# Mutating a minibinder against a bacterial PTS EIIA type-2 domain-containing protein

Target sequence: MSFLARLRPELVHVAPPWRTFGATVTGLVDSLVSAGTLDAEVRDDAVRAVMTREDESSTALLDIGVGVPHARLAGLRQAVVALAVSRAGLYEPVPTVPVATVALVLSPPSATADHLRILTDIATLLRSPELRAALLAAPDADAALAALGTHARAIPSR

Starting binder: SKEKLKELAENLIEHFILIAVMYFKVDSAEEYAYKALPEIIEDPEEFFKELVKEVKKQAKDQGVSKKKLKKLLKKLEKKYKKLIKYQEENQ

The predicted pose of the binder on its target:
């Protein structure tokens, strides 16, 4: 899976202290910069692009507590991803209705095929209530990645 | 502008993928979306008509409740209406 192949432990955040959409996006973008997958010089542009894109059309799937904030970012060389999970919730797009799992995607403007593939992979993984529960129960990033990998191997080939 | 129209069309397609794969388990949604993306700008009304038809067909095949289907189609229609409104205002 293209999504899973782009994740590393430093890009997976279990129970971070983020409680708003802005804090969650900022935290995930900062982890991309710290991991060396996003240039520090485009950090503010990345946060702004995701905030603007979400404002246009929310990616929150409230029935299952999942958000998929994403944007196209000029100057980006390849698509990058990051993941956050928190039983406490990461943000509330509707009061008292938390989003507990957030997958961030940033893609170059020209990388439409990769962008759509990554979104498809995220949806294929996170539609599983068993995987969502395992992610929320994970004690750390390595456990969350292991749960993703185990579930991905159980998905029949297309 | 053409860039804004393309952006709104991409938003519709991205939301279609999330809904179709996540709620309806339509694993072919990516291939459909990739093929349809160049044509959305040319005939967005025909594209959206076919999209709604496909979503309804998959909901029936998957046994999705009428209430859940109506809610999900409403989300797709909202994004479609933004696209059409922008196109009409920038003719």
């Amino acid at each position: 899976m293209s999504f899973l192949a782009r994740l590393r432990p430093e890009l997976v955040h279990v129970a971070p202290p983020w409680r708003t959409f802005g804090a969650t996006v900022t935290g995930l973008v900062d982890s991309l910069v710290s991991a060396g997958t996003l240039d520090a010089e485009v950090r503010d542009d990345a946060v702004r692009a995701v905030m603007t894109r979400e404002d246009e059309s929310s990616t929150a799937l409230l029935d299952i507590g999942v958000g998929v904030p994403h944007a196209r970012l000029a100057g980006l060389r390849q698509a990058v991803v990051a993941l956050a999970v928190s039983r406490a919730g990461l943000y509330e797009p509707v009061p008292t209705v938390p989003v507990a799992t957030v997958a961030l995607v940033l893609s170059p403007p020209s990388a439409t095929a990769d962008h759509l593939r990554i979104l498809t992979d995220i949806a294929t993984l996170l539609r599983s209530p068993e995987l969502r529960a395992a992610l929320l129960a994970a004690p750390d990033a390595d456990a969350a990645l292991a749960a993703l990998g185990t579930h991905a191997r159980a998905i029949p080939s297309r | 502008s053409k860039e804004k129209l393309k952006e709104l069309a991409e938003n519709l397609i991205e939301h279609f993928i999330l809904i179709a794969v996540m709620y309806f388990k339509v694993d072919s949604a990516e291939e459909y979306a990739y093929k349809a993306l160049p044509e959305i700008i040319e005939d967005p009304e025909e594209f959206f008509k076919e999209l709604v038809k496909e979503v309804k067909k998959q909901a029936k095949d998957q046994g999705v409740s009428k209430k859940k289907l109506k809610k999900l189609l409403k989300k797709l229609e909202k994004k479609y209406k933004k696209l059409i409104k922008y196109q009409e205002e920038n003719q």

All structures and mutation effects here are computed predictions, not experimental measurements.

## E10D, V21M, L37V, K71L

Q: What do E10D, V21M, L37V and K71L do to the starting binder, the first baseline?

A: They bring a large predicted loss. In binder helix 1, Asp10 keeps the salt bridge to target Arg72, while the longer Met21 trades target Thr124 for Thr120. Val37 in helix 2 loses a faint contact, and Leu71 in helix 4 lacks the charge that paired with target Asp63. The damage may be shared among them.

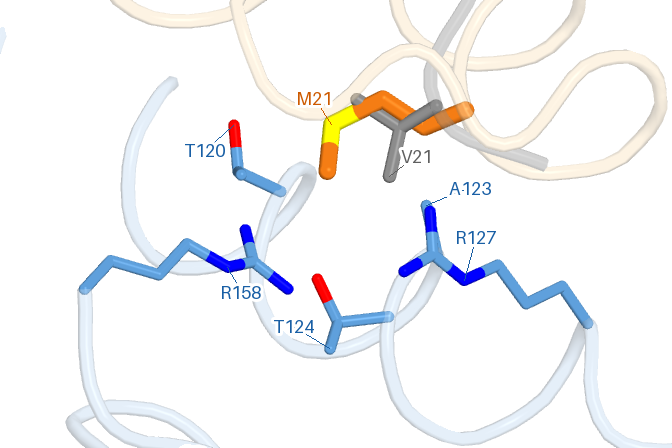
V21M beside target Thr120, Ala123, Thr124 and Arg127, with the old side chain gray, the new one orange and target residues blue. Only one of the repeated predictions is pictured each time, with dashes for its possible hydrogen bonds; the text counts only contacts that most of the models share.

## I17V, V21F, M22L, K82S

Q: How does the mutant with I17V, V21F, M22L and K82S compare?

A: Predicted affinity is far lower, with no reliable binding geometry. In the baseline, Ile17, Val21 and Met22 lie along the target helix running through Leu116 to Arg127, and Lys82 hydrogen-bonds to the backbone of target Glu56. Reshaping three hydrophobic side chains together may spoil their fit.

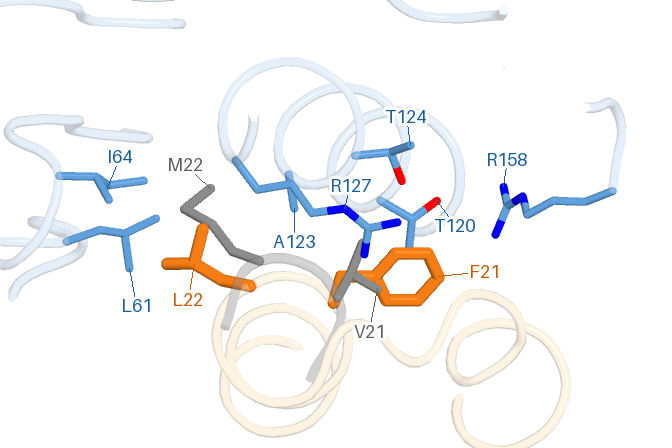
M22L and V21F near target Leu61, Ile64, Ala123 and Arg127.

## M22F, K68F

Q: What happens with two new phenylalanines, M22F and K68F?

A: The predicted loss is large. Phe22 keeps methionine's contacts with target Leu61, Ile64, Ala123 and Arg127 and adds Val66 and Leu126, so lost packing is not the explanation. Phe68 in helix 4 only grazes target Asp63, and a ring may suit that acidic neighborhood less than lysine does.

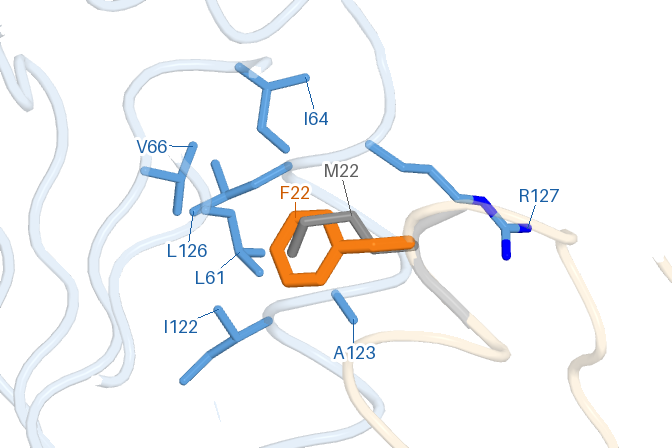
M22F among target Leu61, Ile64, Val66 and Leu126.

## V21I, M22F

Q: What if M22F is paired with V21I instead?

A: Predicted affinity is lower. Ile21 extends valine's packing to target Thr120 and Arg127, and Phe22 again reaches Val66 and Leu126. The contacts do not explain the loss, though enlarging adjacent side chains might strain the fit.

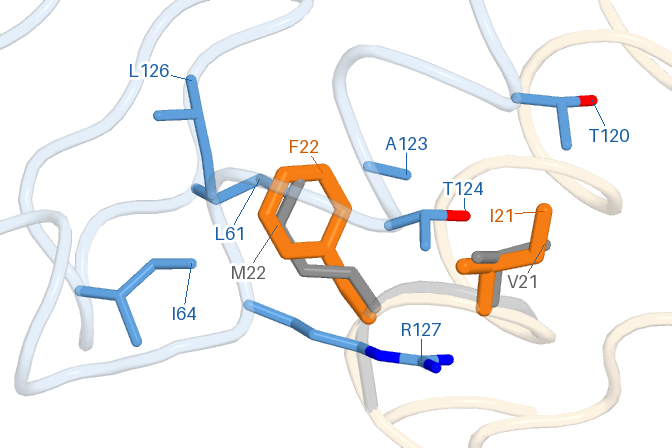
M22F and V21I near target Leu61, Thr120, Leu126 and Arg127.

## E14R, E30S

Q: What follows from replacing two glutamates, with E14R and E30S?

A: A large predicted loss follows, and the binder's placement becomes uncertain. Baseline Glu14, in helix 1, forms a salt bridge with target Arg53 and hydrogen bonds with His70 and His115. Glu30, in helix 2, pairs with target Arg117. Arginine at 14 would face a like charge, and serine at 30 cannot form a salt bridge.

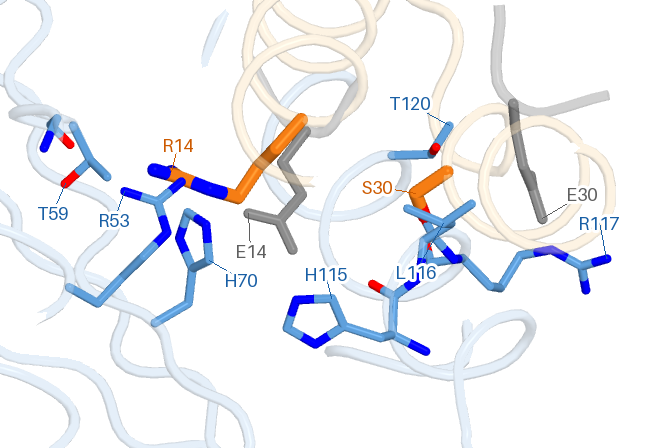
E14R and E30S laid onto the baseline pose, near target Arg53, His70, His115 and Arg117.

## E14L, A33L, Y34K, K71F

Q: How does the binder take E14L, A33L, Y34K and K71F?

A: Predicted affinity falls sharply, and no dependable pose emerges. Leucine cannot supply Glu14's polar bonds. In helix 2, Leu33 adds bulk near target Leu116, and Lys34 replaces a ring that rested on Thr112, Ala113 and Leu116. Phe71 removes the charge facing target Asp63. Their separate effects are unknown.

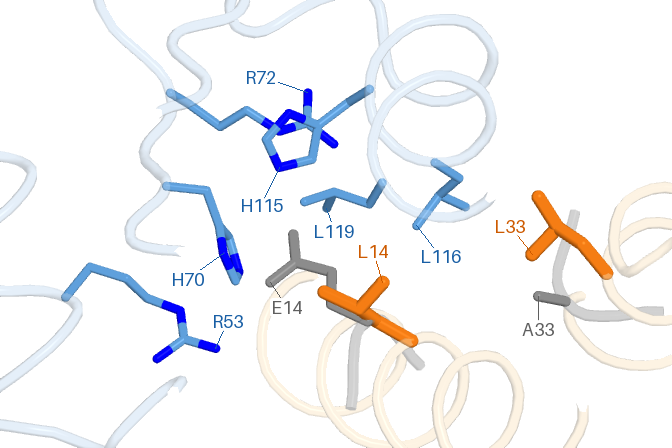
E14L and A33L near target Arg53, His70, His115 and Leu116.

## E14D, Y34F

Q: What is the effect of E14D with Y34F?

A: Predicted affinity is about the same, and the baseline stays. The shorter Asp14 pairs with target Arg72 instead of Arg53 and keeps the hydrogen bond to His115, which suggests that either acid can serve here. Phe34 packs as tyrosine did, so the hydroxyl appears dispensable.

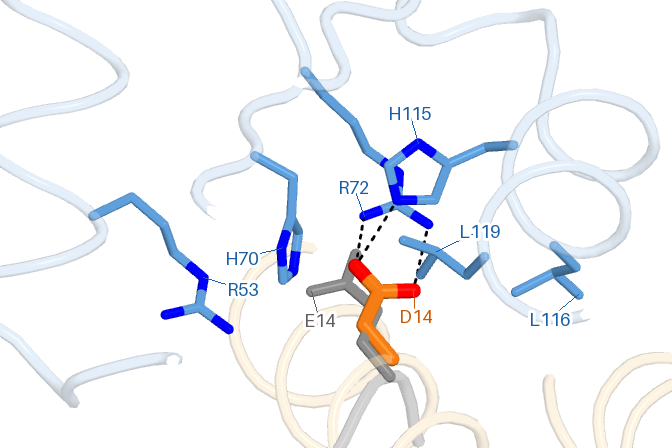
E14D beside target Arg53, His70, Arg72 and His115.

## L8H, E30G, A33I, K79N

Q: Where do L8H, E30G, A33I and K79N leave the design?

A: They leave it with a large predicted loss. Gly30 has no side chain to pair with target Arg117 or cover Leu116, and glycine tends to loosen helices. Ile33 makes no lasting contact, His8 in helix 1 only brushes target Glu56, and Asn79 in helix 4 keeps the hydrogen bond to target Ser57 but not the packing.

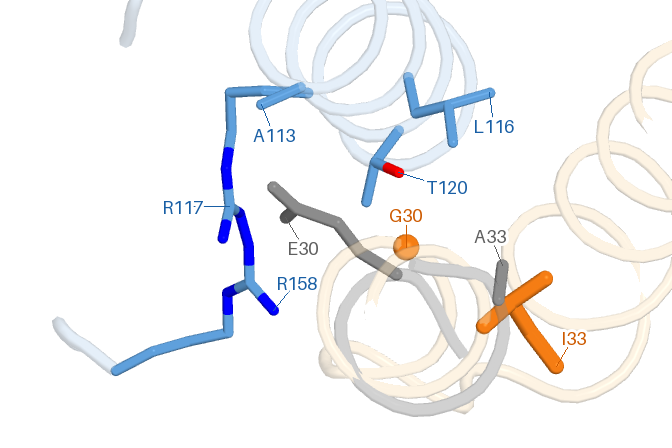
E30G and A33I near target Leu116, Arg117 and Thr120.

## L8Q, I13T, E14M, K75P

Q: What comes of L8Q, I13T, E14M and K75P together?

A: Predicted affinity is much lower, and the binding geometry is unresolved. Polar residues replace Leu8 and Ile13, which lay against target Glu56 and Leu116 respectively. Met14 removes the acid facing target Arg53, and Pro75 may disrupt binder helix 4. Any of these could contribute.

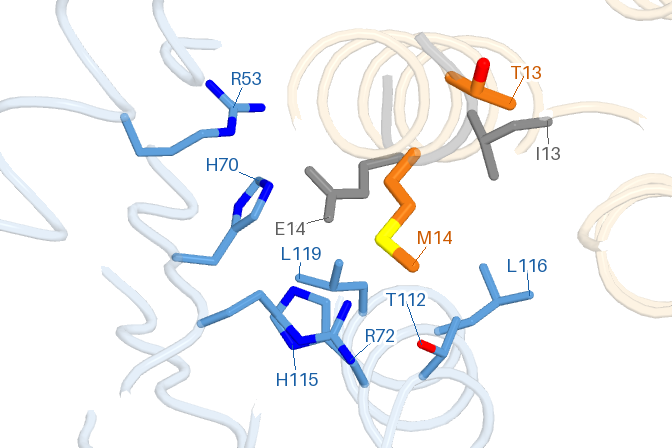
E14M and I13T near target Arg53, His70, His115 and Leu116.

## V21I, K79S

Q: How does V21I fare alongside K79S?

A: The pair gives a large predicted gain and becomes the baseline. Ile21 covers target Thr120, Ala123, Thr124 and Arg127, retaining the backbone-mediated hydrogen bond to Arg127. Ser79 gives up lysine's contact with target Ser57. Elsewhere, binder Glu10, Asn11 and His15 gain hydrogen bonds to target Thr112, Glu56 and Arg53, respectively. Helix 1 may settle better, but V21I also appeared in a loss and cannot take sole credit.

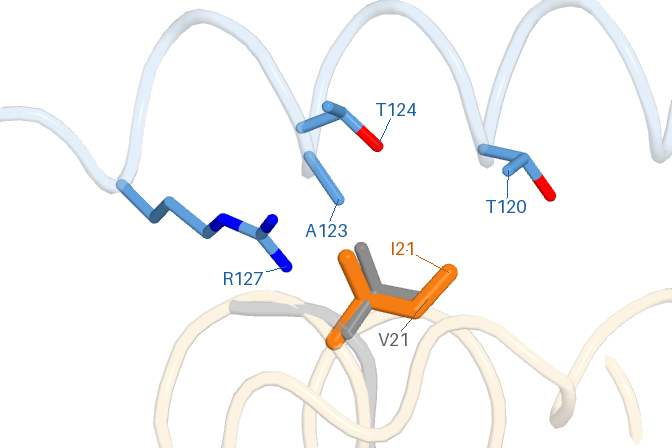
V21I against target Thr120, Ala123, Thr124 and Arg127.

## E7R, N11E, D27W, L37H

Q: What do E7R, N11E, D27W and L37H do to this baseline?

A: They lower predicted affinity greatly. In helix 1, Arg7 finds no steady partner, while Glu11 loses asparagine's hydrogen bonds and sits near the like-charged target Glu56. Trp27, in the loop after that helix, exchanges a salt bridge with target Arg127 for packing on Arg158. His37 rests against target Thr112, but binder Glu30 loses packing on Leu116 and Arg117.

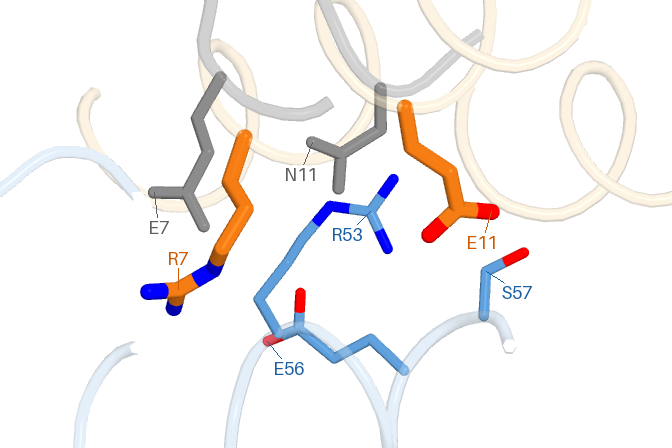
N11E and E7R near target Arg53, Glu56 and Ser57.

## N11I, E14Q, L18Y, E30Q

Q: How does the mutant carrying N11I, E14Q, L18Y and E30Q perform?

A: It shows a large predicted loss and has no trustworthy pose. Glutamine keeps glutamate's size but not its charge, ruling out the salt bridges to target Arg53 and Arg117. Ile11 cannot make asparagine's side-chain hydrogen bonds, and Tyr18 may crowd target Val68, where leucine packed from helix 1.

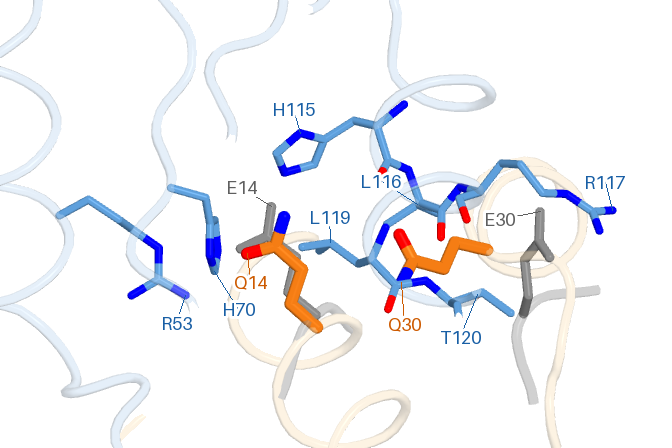
E14Q and E30Q laid onto the baseline pose, near target Arg53, His70, His115 and Arg117.

## E7R, N11E, F16Y, M22F

Q: What happens when E7R and N11E come with F16Y and M22F?

A: Predicted affinity is higher, and all four mutations enter the baseline. Phe22 adds target Ile64, Val66 and Leu126 to this position's hydrophobic contacts, and binder Tyr23 now reaches Ile64. Arg7 lies against target Arg72 and Glu11 against Arg53 and Ser57, although each has a like charge nearby. Tyr16, also in helix 1, has no steady target contact.

The added packing is a plausible contributor, but M22F accompanied two earlier losses, so its value may depend on context. The result also hints that D27W or L37H drove the earlier loss with E7R and N11E.

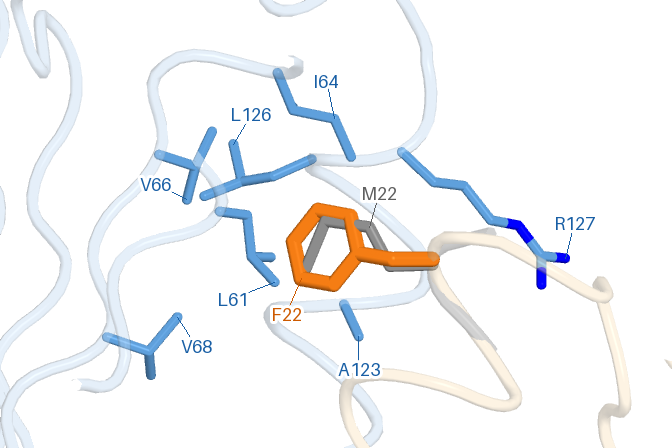
M22F among target Leu61, Ile64, Val66, Ala123 and Leu126.

## E11N, K25G, Y34K, E54N

Q: What results from the reversion E11N, plus K25G, Y34K and E54N?

A: There is no clear predicted change, so the baseline stands. Asn11 regains hydrogen bonds to target Arg53 and Glu56. Gly25, in the loop, nearly loses touch with target Arg127, and Lys34 swaps ring packing for a position near the like-charged target Arg117. Residue 54, in helix 3, stays off the interface. Gains and losses may cancel.

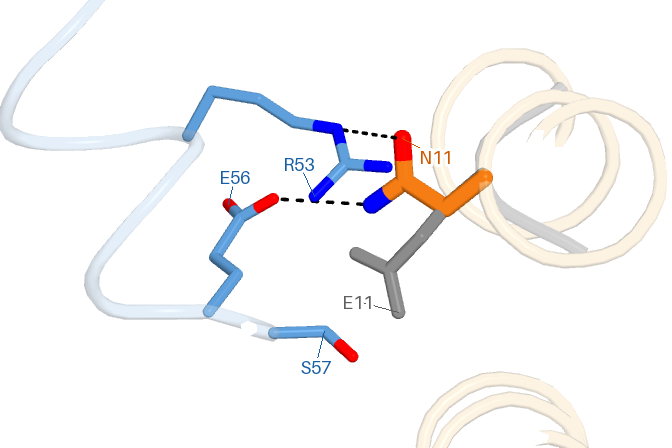
E11N beside target Arg53, Glu56 and Ser57.

## Y23G, E30D

Q: How does the binder respond to Y23G and E30D?

A: The mutant suffers a large predicted loss. Gly23 removes a helix 1 side chain that packed against target loop residues Leu61, Asp63 and Ile64 and hydrogen-bonded to Asp63. The shorter Asp30 keeps the salt bridge to target Arg117 but no longer covers Leu116. Lost packing at either site could matter.

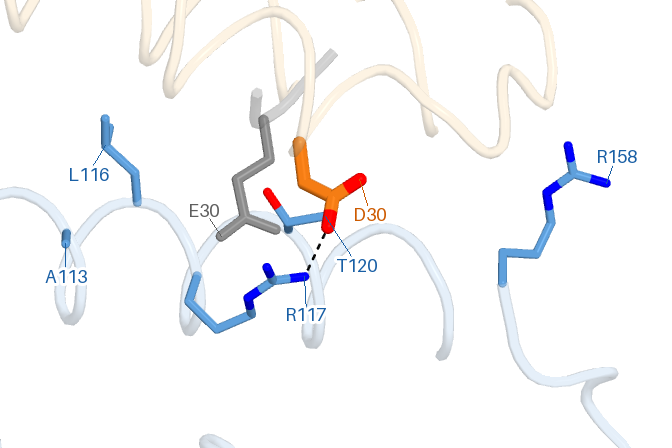
E30D near target Leu116, Arg117 and Thr120.

## I17K, D27N, E30P, L37G

Q: What is the outcome of I17K, D27N, E30P and L37G?

A: Predicted affinity drops steeply, and the binder has no reliable placement. Lys17 would put a charge where isoleucine meets target Leu116 and Leu119. Asn27 and Pro30 remove the acids facing target Arg127 and Arg117, and Pro30 and Gly37 may also destabilize helix 2.

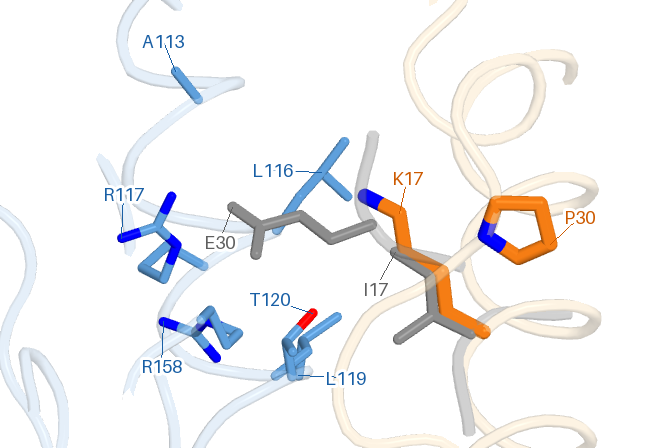
E30P and I17K laid onto the baseline pose, near target Leu116, Arg117 and Leu119.

## The best design and what the target favors

The best design carries E7R, N11E, F16Y, V21I, M22F and K79S. Its interface is modelled with confidence, and its predicted affinity is far higher than the starting binder's.

Final sequence: SKEKLKRLAEELIEHYILIAIFYFKVDSAEEYAYKALPEIIEDPEEFFKELVKEVKKQAKDQGVSKKKLKKLLKKLEKSYKKLIKYQEENQ

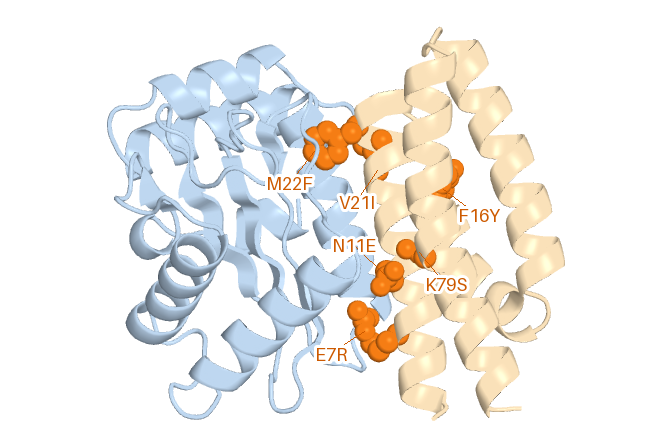
The final complex, with the target pale blue, the binder pale orange and side chains that differ from the start as orange spheres.

The predictions favor a hydrophobic stripe on binder helix 1. Ile13, Ile17 and Ile21 follow the target helix from Leu116 to Arg127, and Leu18 meets target Val68. Phe22 fills the patch around target Leu61, Ile64, Val66 and Leu126, though it appears in a gain in only one combination. Beside it, Tyr23 offers a ring and a hydrogen bond to the target's Asp63 loop.

Around that stripe, the predictions favor acids facing target arginines: Glu or Asp at binder position 14, near Arg53, Arg72 and the histidines; Glu30 at Arg117; Asp27 at Arg127; and Glu10 at Arg72. Positions 11 and 34 appear more tolerant, and Lys79's contact is dispensable.

Since mutations always come in groups, the cautions are inferences. The predictions argue against removing the negative charge at 14, 27 or 30, shortening Glu30, putting polar or charged residues in the hydrophobic stripe, and placing glycine or proline in the contacting helices.